# Designing a minibinder against an archaeal HxlR-type protein

Our target was an HTH hxlR-type domain-containing protein from Candidatus Lokiarchaeota archaeon, or possibly one domain of it.

Target sequence: MELENIPENEDKLEWHCVTNHINSTCSTECLLRSVFDLFGKKFTLLIVRLLLVNKKMRFNELEKEIGGSPKTITQRLRDLEEKGLVSRKVYNEIPIRVEYSLTEAGVALDSVFSTISKWVKLWIIK

Starting binder sequence: PSSFLDLPTEEMNDPEFQELYRFMLFSYSILLRELKKNGGSPEEIERLHKFFTDQLEEVKENFADD

Co-folded model of the target and the binder:
């Protein structure tokens, strides 16, 4: 009879940072800053939502839906790709086709934002 | 109540900003509760509050860049 099913508590890093006292430059604050730096910039979350709904989009489709400057949208896509939340795929066609989609991590993160937003609206904001 | 939690969100009518603001409220609320539960000092509570208010102000600036 094998012994298995040792659960891994993935959330304990955040809870450990919360329980650390005043001298802790805790990793949770660093992680939250990274999230705020990324999603605190206009269009970042909107891009994620559009890619969730439409699954795959080309740049001009994103630009049309968002209406912001192409330079800004390009930078947001680059940032999202660098963080592993968006995948950029180049198809060797004539002309070359480039498509953006969410990674598995990007889909999971959007789910977290949606759930948190709902919870806050019910229990924190009246 | 915290002054962070008392900011009127209706003044920022951008749905994207509102979603991020709700994430910030959630994160602050949870972290504050755990800090108090584990004996956090007034100084630690103030540091947590300052971290979130600083982040909120930065986000406001980024969303106002039209």
């Amino acid at each position: 009879m094998e012994l298995e099913n040792i659960p891994e508590n993935e959330d304990k890093l955040e809870w450990h940072c919360v329980t650390n006292h005043i001298n802790s430059t805790c990793s949770t604050e660093c992680l939250l800053r990274s999230v705020f730096d990324l999603f605190g910039k206009k269009f970042t979350l909107l891009i994620v939502r559009l890619l969730l709904v439409n699954k795959k989009m080309r740049f001009n489709e994103l630009e049309k839906e968002i209406g912001g400057s192409p330079k800004t949208i390009t930078q947001r896509l680059r940032d999202l790709e660098e963080k592993g939340l968006v995948s950029r795929k180049v198809y060797n066609e004539i002309p070359i086709r480039v498509e953006y989609s969410l990674t598995e991590a990007g889909v999971a993160l959007d789910s977290v934002f949606s759930t948190i937003s709902k919870w806050v609206k019910l229990w924190i904001i009246k | 109540p915290s002054s962070f939690l008392d900011l009127p969100t209706e003044e920022m009518n951008d749905p994207e900003f509102q979603e991020l603001y709700r994430f910030m409220l959630f994160s602050y609320s949870i972290l504050l509760r755990e800090l108090k539960k584990n004996g956090g000092s007034p100084e630690e509570i103030e540091r947590l509050h300052k971290f979130f208010t600083d982040q909120l102000e930065e986000v406001k600036e980024n969303f106002a860049d039209d």

Every structure and binding change described here is a computational prediction, and none was observed in an experiment.

## Round 1: L5A and F23Q

We began with L5A and F23Q. The binder's L5, in a loop, only grazed target I124, while its F23, on helix 2, nestled against target L32, V35, F36, F113 and I116.

What the pair did, basically, was sharply reduce predicted binding. The model could no longer place the binder reliably. Putting a polar amide into such a greasy patch was the likelier cause, though the two mutations weren't tested separately.

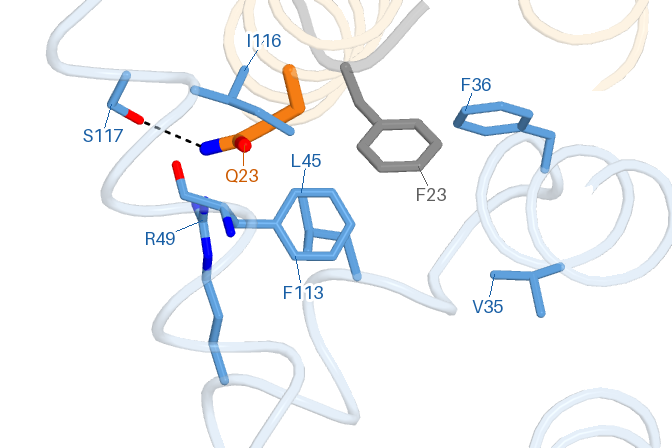
F23Q near target V35, F36, F113 and I116, with the old side chain gray, the new one orange and the target's residues blue. Throughout, dashed lines are the polar contacts of just the one model drawn; the text follows the consensus of the predictions, so the two can differ.

## Round 2: E19D, G40H and Q55F

Next came E19D, G40H and Q55F. The binder's E19, on helix 2, lay against target L45 and formed a salt bridge with R49. Its loop residue G40 had no regular partner, and Q55, on helix 3, touched target F36.

Predicted affinity was badly compromised, and no dependable complex emerged. A shorter acid, the loss of a flexible glycine or a bulky new ring could each have contributed.

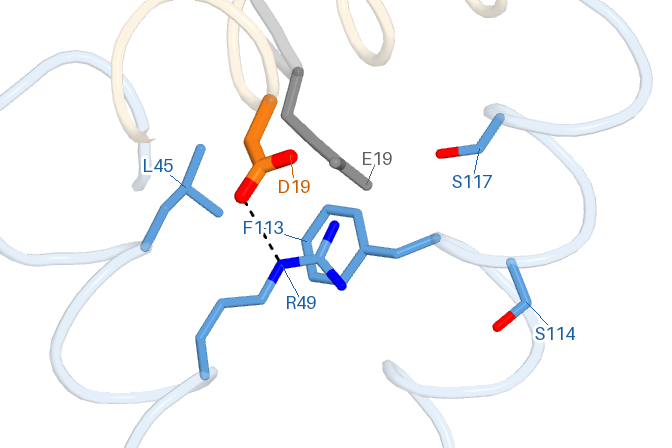
E19D beside target L45, R49 and F113.

## Round 3: R22Y, F26Y and H49D

This round combined R22Y, F26Y and H49D. On the binder's helix 2, R22 hydrogen-bonded to target S117 and touched V120, K121 and I125, while F26 rested against I116, W119 and V120. The binder's H49, on helix 3, made no lasting contact.

Computed against the running best, the outcome was strongly positive for binding, and we carried all three mutations forward. The binder shifted, with Y22 on target V120, Y26 on I116 and W119, and D49 still unengaged. Binder L25 and S29 also reached target W119, although F23 and L25 lost some earlier partners. Perhaps gathering around that tryptophan paid off, or removing an arginine near target K121 did, but we couldn't credit any one mutation.

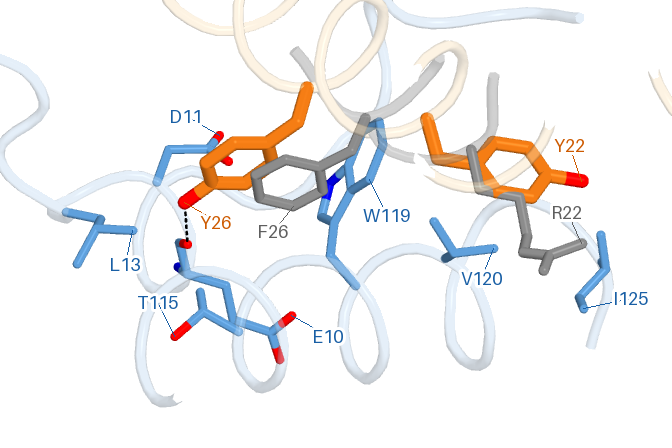
R22Y and F26Y with target E10, T115, W119 and V120.

## Round 4: Y21T, F23Y and N62S

Then came Y21T, F23Y and N62S. The binder's Y21 brushed target M1, and F23 now sat against V35, F36 and I116. On helix 3, N62 touched target K41 and hydrogen-bonded to the backbone of G40.

For predicted binding, this set was highly detrimental, leaving the binder's position uncertain. Like glutamine earlier, tyrosine may have brought a polar group into a patch that prefers none. Serine may also have been too short to replace the asparagine.

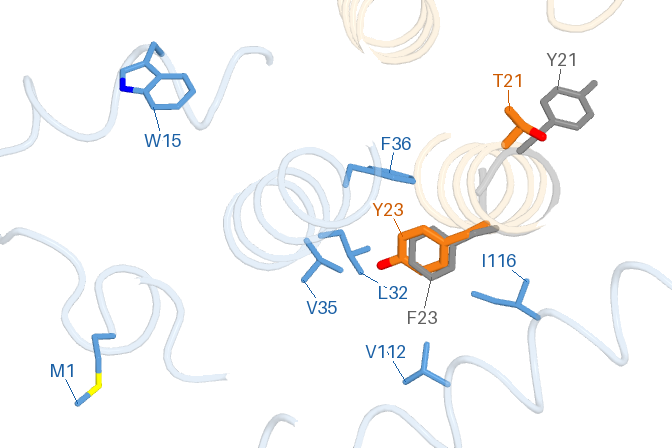
F23Y and Y21T with target M1, V35, F36 and I116.

## Round 5: E19I, Y22E and M24L

E19I, Y22E and M24L all fell on the binder's helix 2. E19 held target L45 and R49, Y22 leaned on V120, and M24 met F36.

Modelled binding deteriorated severely, with no trustworthy arrangement to inspect. Isoleucine cannot form a salt bridge, and glutamate is a poor partner for valine, so there were at least two plausible explanations.

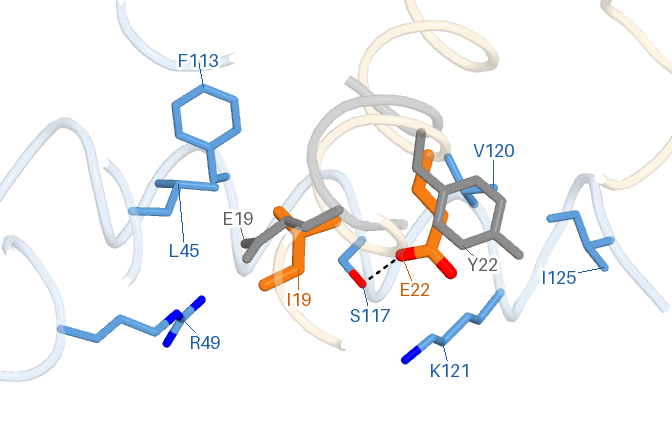
Y22E and E19I with target L45, R49 and V120.

## Round 6: L5T and E19D

Here we had L5T and E19D. The binder's L5 just skimmed target L3, while E19 still touched L45 and paired with R49.

Carrying these, the design was predicted to be a weaker binder than the running best. T5 found no steady partner, and D19 kept the salt bridge but lost target L45. That hinted that the right charge alone wasn't enough, although L5T may have shared the blame.

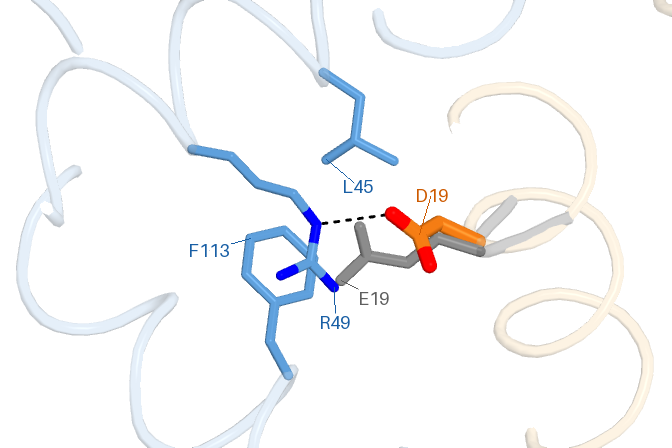
E19D with target L45, R49 and F113.

## Round 7: L20I and F23M

L20I and F23M sat about a turn apart on helix 2. The binder's L20 covered target F39 and G40, and F23 met V35, F36 and I116.

What these did was boost predicted binding, and both joined the running best. I20 kept the same partners, M23 lay against target F39 and I116, and binder E16 picked up target K42. Unlike glutamine or tyrosine, methionine offered a wholly nonpolar side chain, and its flexibility may have improved the fit. We couldn't separate its effect from the isoleucine's.

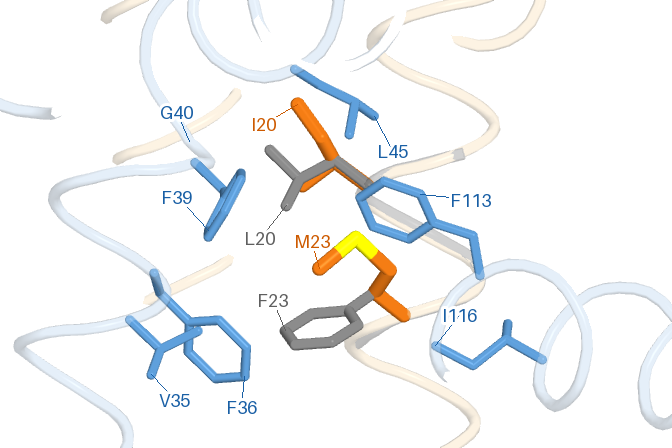
F23M and L20I with target F36, F39, G40 and I116.

## Round 8: S29M and F51W

Both S29M and F51W enlarged a side chain. The binder's S29 touched target W119, and F51, on helix 3, lay along E29, L32 and R33.

Predicted affinity was compromised. M29 stayed on target W119, while W51 traded E29 for F36. Binder F52 lost its own contact with target F36, though a few contacts formed elsewhere. The larger ring may have crowded its neighbor, but the contacts gave no clear explanation.

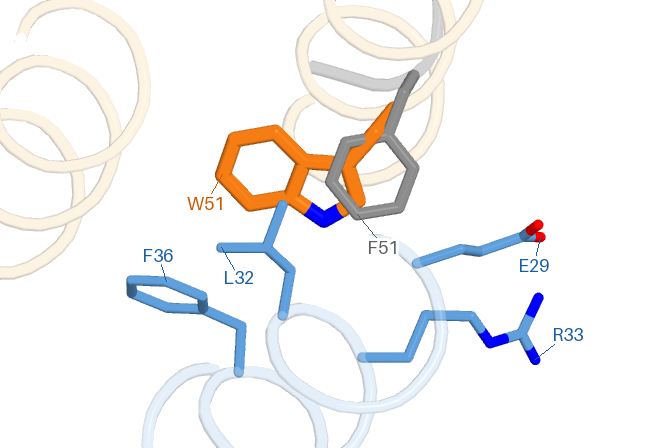
F51W against target E29, L32, R33 and F36.

## Round 9: E19L and Y26P

Next were E19L and Y26P. The binder's E19 engaged target L45 and R49, and Y26 lay against I116 and W119.

Compared with the running best, the computed outcome was strongly negative, and the model settled on no convincing complex. Leucine removed the charge facing target R49. Proline, lacking a backbone NH, probably disturbed helix 2 as well. Either might have been enough.

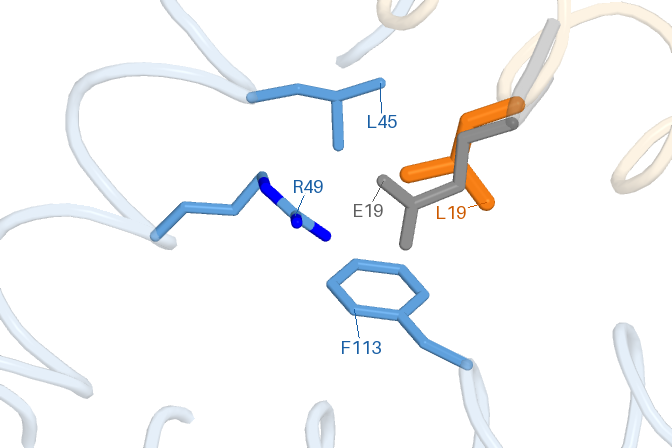
E19L near target L45, R49 and F113.

## Round 10: L25W, S29W and F51H

This round brought L25W, S29W and F51H. The binder's L25 touched target W119 and I124, S29 also met W119, and F51 lay along E29, L32 and R33.

For binding to the target, the trio was predicted to be very detrimental. W25 hardly reached target W119, W29 stayed on it, and H51 moved to T28 and E29. Binder F52 again lost target F36, and a new salt bridge from binder E58 to target R33 didn't compensate. Two tryptophans may have been too bulky, and histidine too polar to replace phenylalanine.

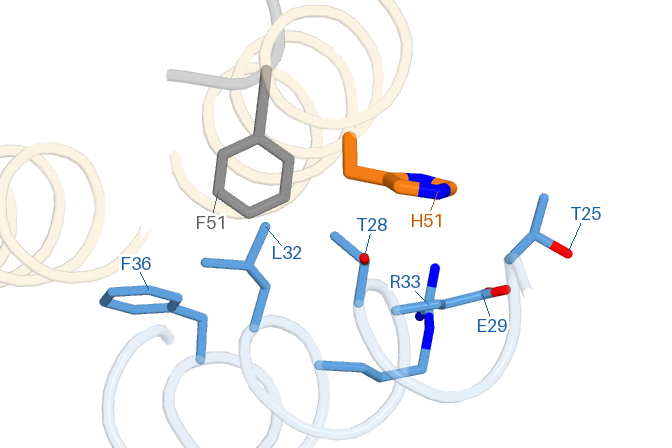
F51H with target T28, E29, L32 and R33.

## Round 11: L31I and F63D

Then we had L31I and F63D. The binder's L31, on helix 2, touched target T28, and F63, on helix 3, rested against K41 and K42.

Predicted binding deteriorated sharply, and the binder had no reliable placement. You might expect an acid to suit two lysines, but lysine also has a long hydrocarbon stem, which the ring may have been using. The branched isoleucine could have contributed too.

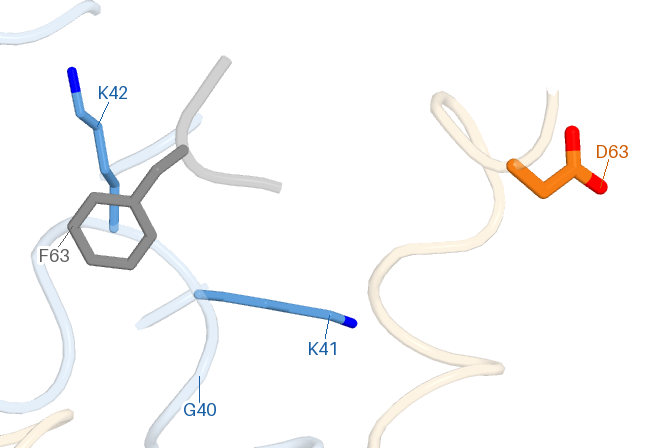
F63D near target G40, K41 and K42, with the variant laid onto the earlier design's pose.

## Round 12: M24F and F63W

M24F and F63W both introduced larger aromatic side chains. The binder's M24 touched target F36, and F63 lay on K41 and K42.

With these, the design was expected to bind more weakly than the running best. F24 kept target F36, and W63 added G40 to the lysines, but the binder shifted. Its M23 lost target F39, and N62 lost both K41 and the hydrogen bond to G40. The extra bulk seemingly came at the neighbors' expense.

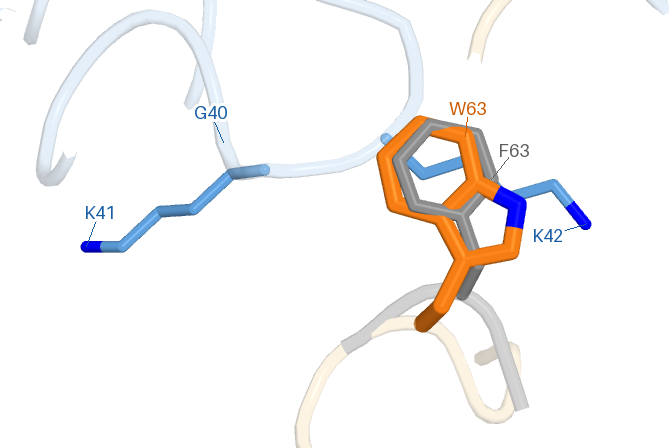
F63W beside target G40, K41 and K42.

## Round 13: E16F, S27T and F63M

Now came E16F, S27T and F63M. The binder's E16, on helix 2, tucked against target K42, F43 and L45 and hydrogen-bonded to the backbone of F43 through L46. S27 lightly touched target L32 and F36, and F63 met the two lysines.

What this set did was greatly reduce predicted binding, leaving no credible complex. The glutamate had probably been accepting hydrogen bonds from exposed NH groups at the start of a target helix, which phenylalanine cannot do. That made E16F the leading suspect of the three.

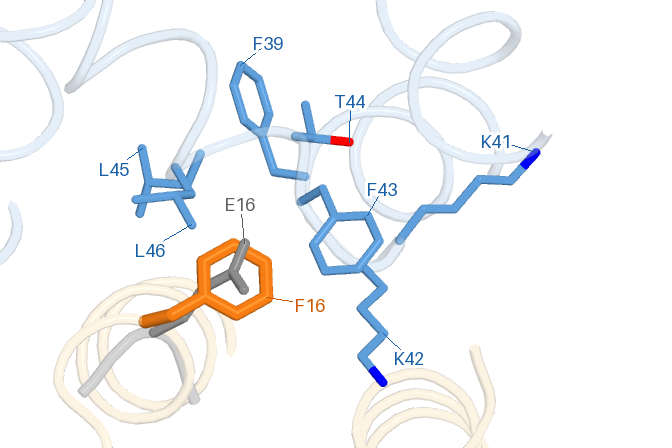
E16F near target K42, F43, T44, L45 and L46.

## Round 14: S27I and E34Q

S27I and E34Q lay further along helix 2. The binder's S27 made only glancing contact with target L32 and F36, and E34 had no consistent partner.

Predicted affinity improved, and we carried both forward. I27 settled against target L32 and F36, while Q34 touched D11 and hydrogen-bonded to its backbone. As the binder shifted, its M23 reached target F36, I30 reached E10 and L31 reached L13. Isoleucine plausibly filled a hydrophobic gap, and glutamine may have eased repulsion from target E10 and D11, though neither was tested alone.

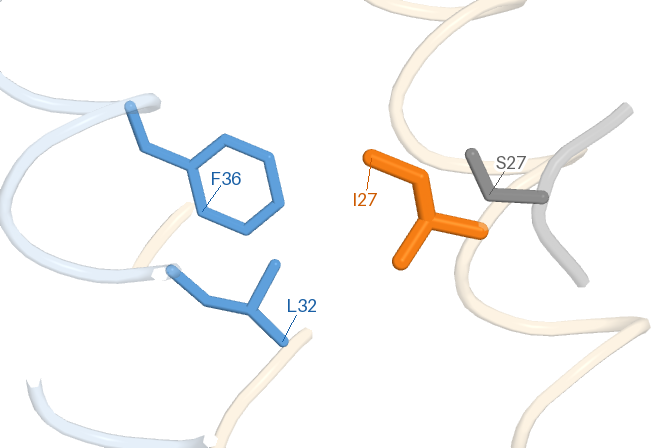
S27I against target L32 and F36.

## Round 15: N38A, D54E and K60I

Next came N38A on the binder's helix 2, with D54E and K60I on helix 3. None of the original residues had a stable contact with the target.

Against the running best, the computed outcome was essentially flat, so the mutations weren't kept. The replacements didn't engage the target either, and only a few contacts changed elsewhere. These positions apparently mattered little to the interface.

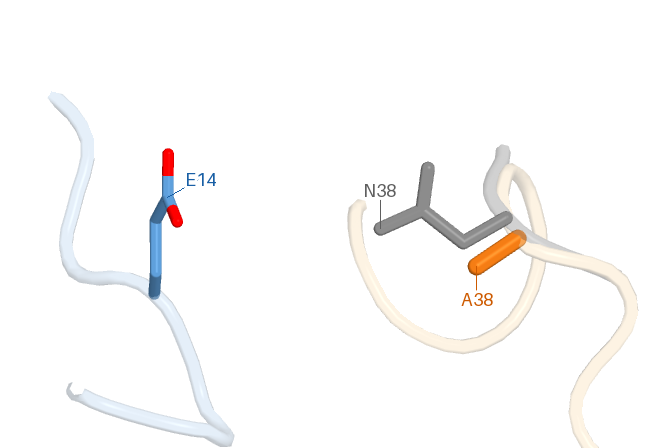
N38A near target E14.

## Round 16: E16K, E19D and F63M

This round combined E16K, E19D and F63M. The binder's E16 gripped the target stretch from K42 to L46, E19 held L45 and R49, and F63 lay on K41 and K42.

For predicted binding, the combination was severely detrimental. K16 let go of the target, while D19 kept both partners and its salt bridge, and M63 moved to target G40 and K41. Losing the backbone hydrogen bonds at position 16 was the likeliest cause, since lysine's charged tip cannot accept them.

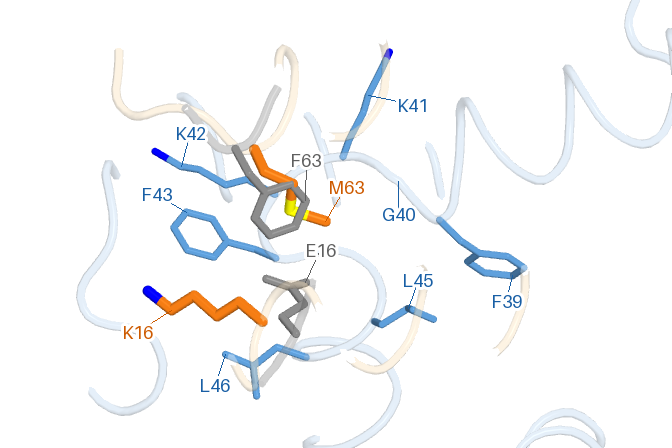
E16K and F63M with target G40, K41, K42, F43, L45 and L46.

## Round 17: Y26M and F63Y

Then came Y26M and F63Y. By now the binder's Y26 hydrogen-bonded to target E10 and also touched T115, I116 and W119. F63 still met K41 and K42.

Modelled binding deteriorated greatly. M26 kept only target I116 and W119, and Y63 touched G40 and K42. The binder shifted, and its E16 lost backbone hydrogen bonds to target F43 and L45, though it gained a salt bridge with R49. Losing the tyrosine's hydroxyl may have mattered, but so may the disruption around E16.

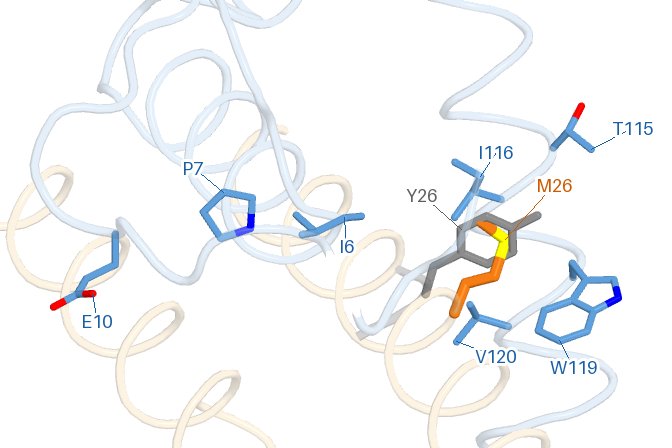
Y26M with target E10, T115, I116 and W119.

## Round 18: E16Y and F63N

E16Y and F63N changed two neighbors at the interface. The binder's E16 was bonded to the backbone of target F43, L45 and L46, with F63 on the adjacent lysines.

Carrying these, the design was predicted to be a far weaker binder than the running best. Y16 touched only target L46, and N63 exchanged the lysines for a hydrogen bond to the G40 backbone. As with phenylalanine and lysine, the replacement at 16 apparently couldn't do the carboxylate's job, although F63N may have added to the loss.

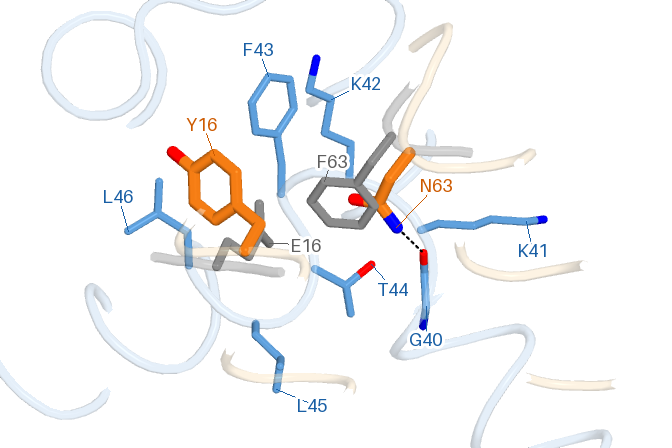
E16Y and F63N with target G40, K41, K42, F43, L45 and L46.

## Round 19: L25I and Q55A

Here the mutations were L25I and Q55A. The binder's L25 touched target W119 and I124, and Q55 lay against F36.

What they did was reduce predicted binding. I25 kept target W119 but lost I124, and A55 still reached F36. Binder E16 also stopped resting against target L46, while M23 and L31 gained partners. Leucine's shape may have spanned its site better than isoleucine or tryptophan, or alanine may have covered too little surface.

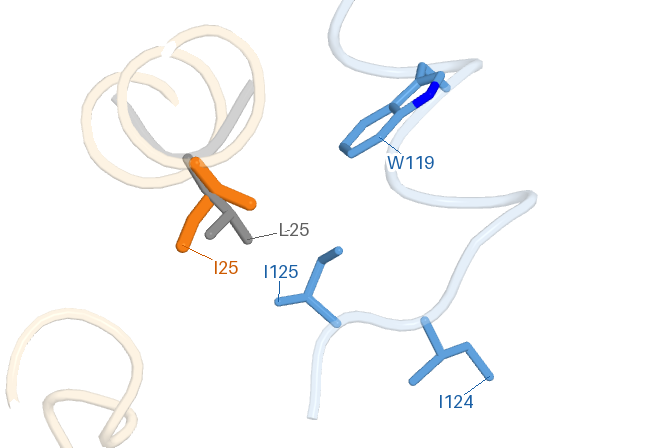
L25I with target W119, I124 and I125.

## What this target wants from a binder

The best design overall came from round 14 and carried L20I, R22Y, F23M, F26Y, S27I, E34Q and H49D. It was predicted to bind far better than the start, with a confidently modelled interface.

Final binder sequence: PSSFLDLPTEEMNDPEFQEIYYMMLYIYSILLRQLKKNGGSPEEIERLDKFFTDQLEEVKENFADD

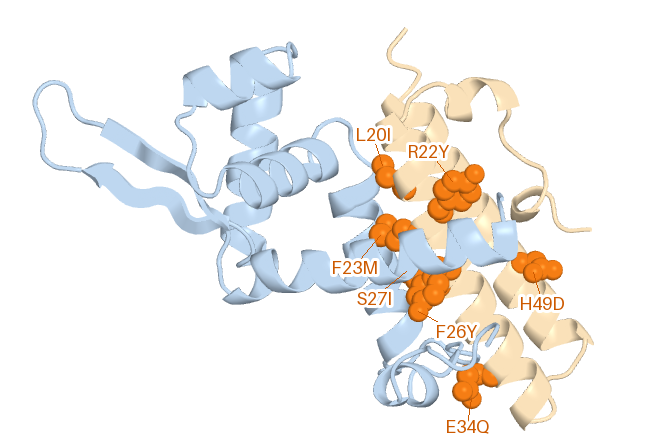
The whole final complex, with the target pale blue, the binder pale orange and the side chains that differ from the start as orange spheres.

Because mutations always came in groups, each preference is an inference. The predictions favored two glutamates on the binder's helix 2: E16 to hydrogen-bond with the target backbone around F43 to L46, and E19 to touch L45 while pairing with R49.

Along the same helix, they favored moderately sized nonpolar side chains, with I20, M23, M24 and I27 facing target L32, F36, F39 and I116. Binder Y22, L25 and Y26 covered the surface around target W119 and V120, with Y26 also bonding to E10, and a neutral Q34 suited target D11. On helix 3, they favored keeping F51 against target L32 and F36, F63 against K41 and K42, and N62 bonded to the G40 backbone.

The predictions argued against replacing either glutamate, putting polar groups at binder position 23 or proline at 26, and swapping out F51 or F63. Tryptophan appeared only in losing designs, so added bulk paid off only where a small residue gave way to a modest one, as with S27I alongside E34Q.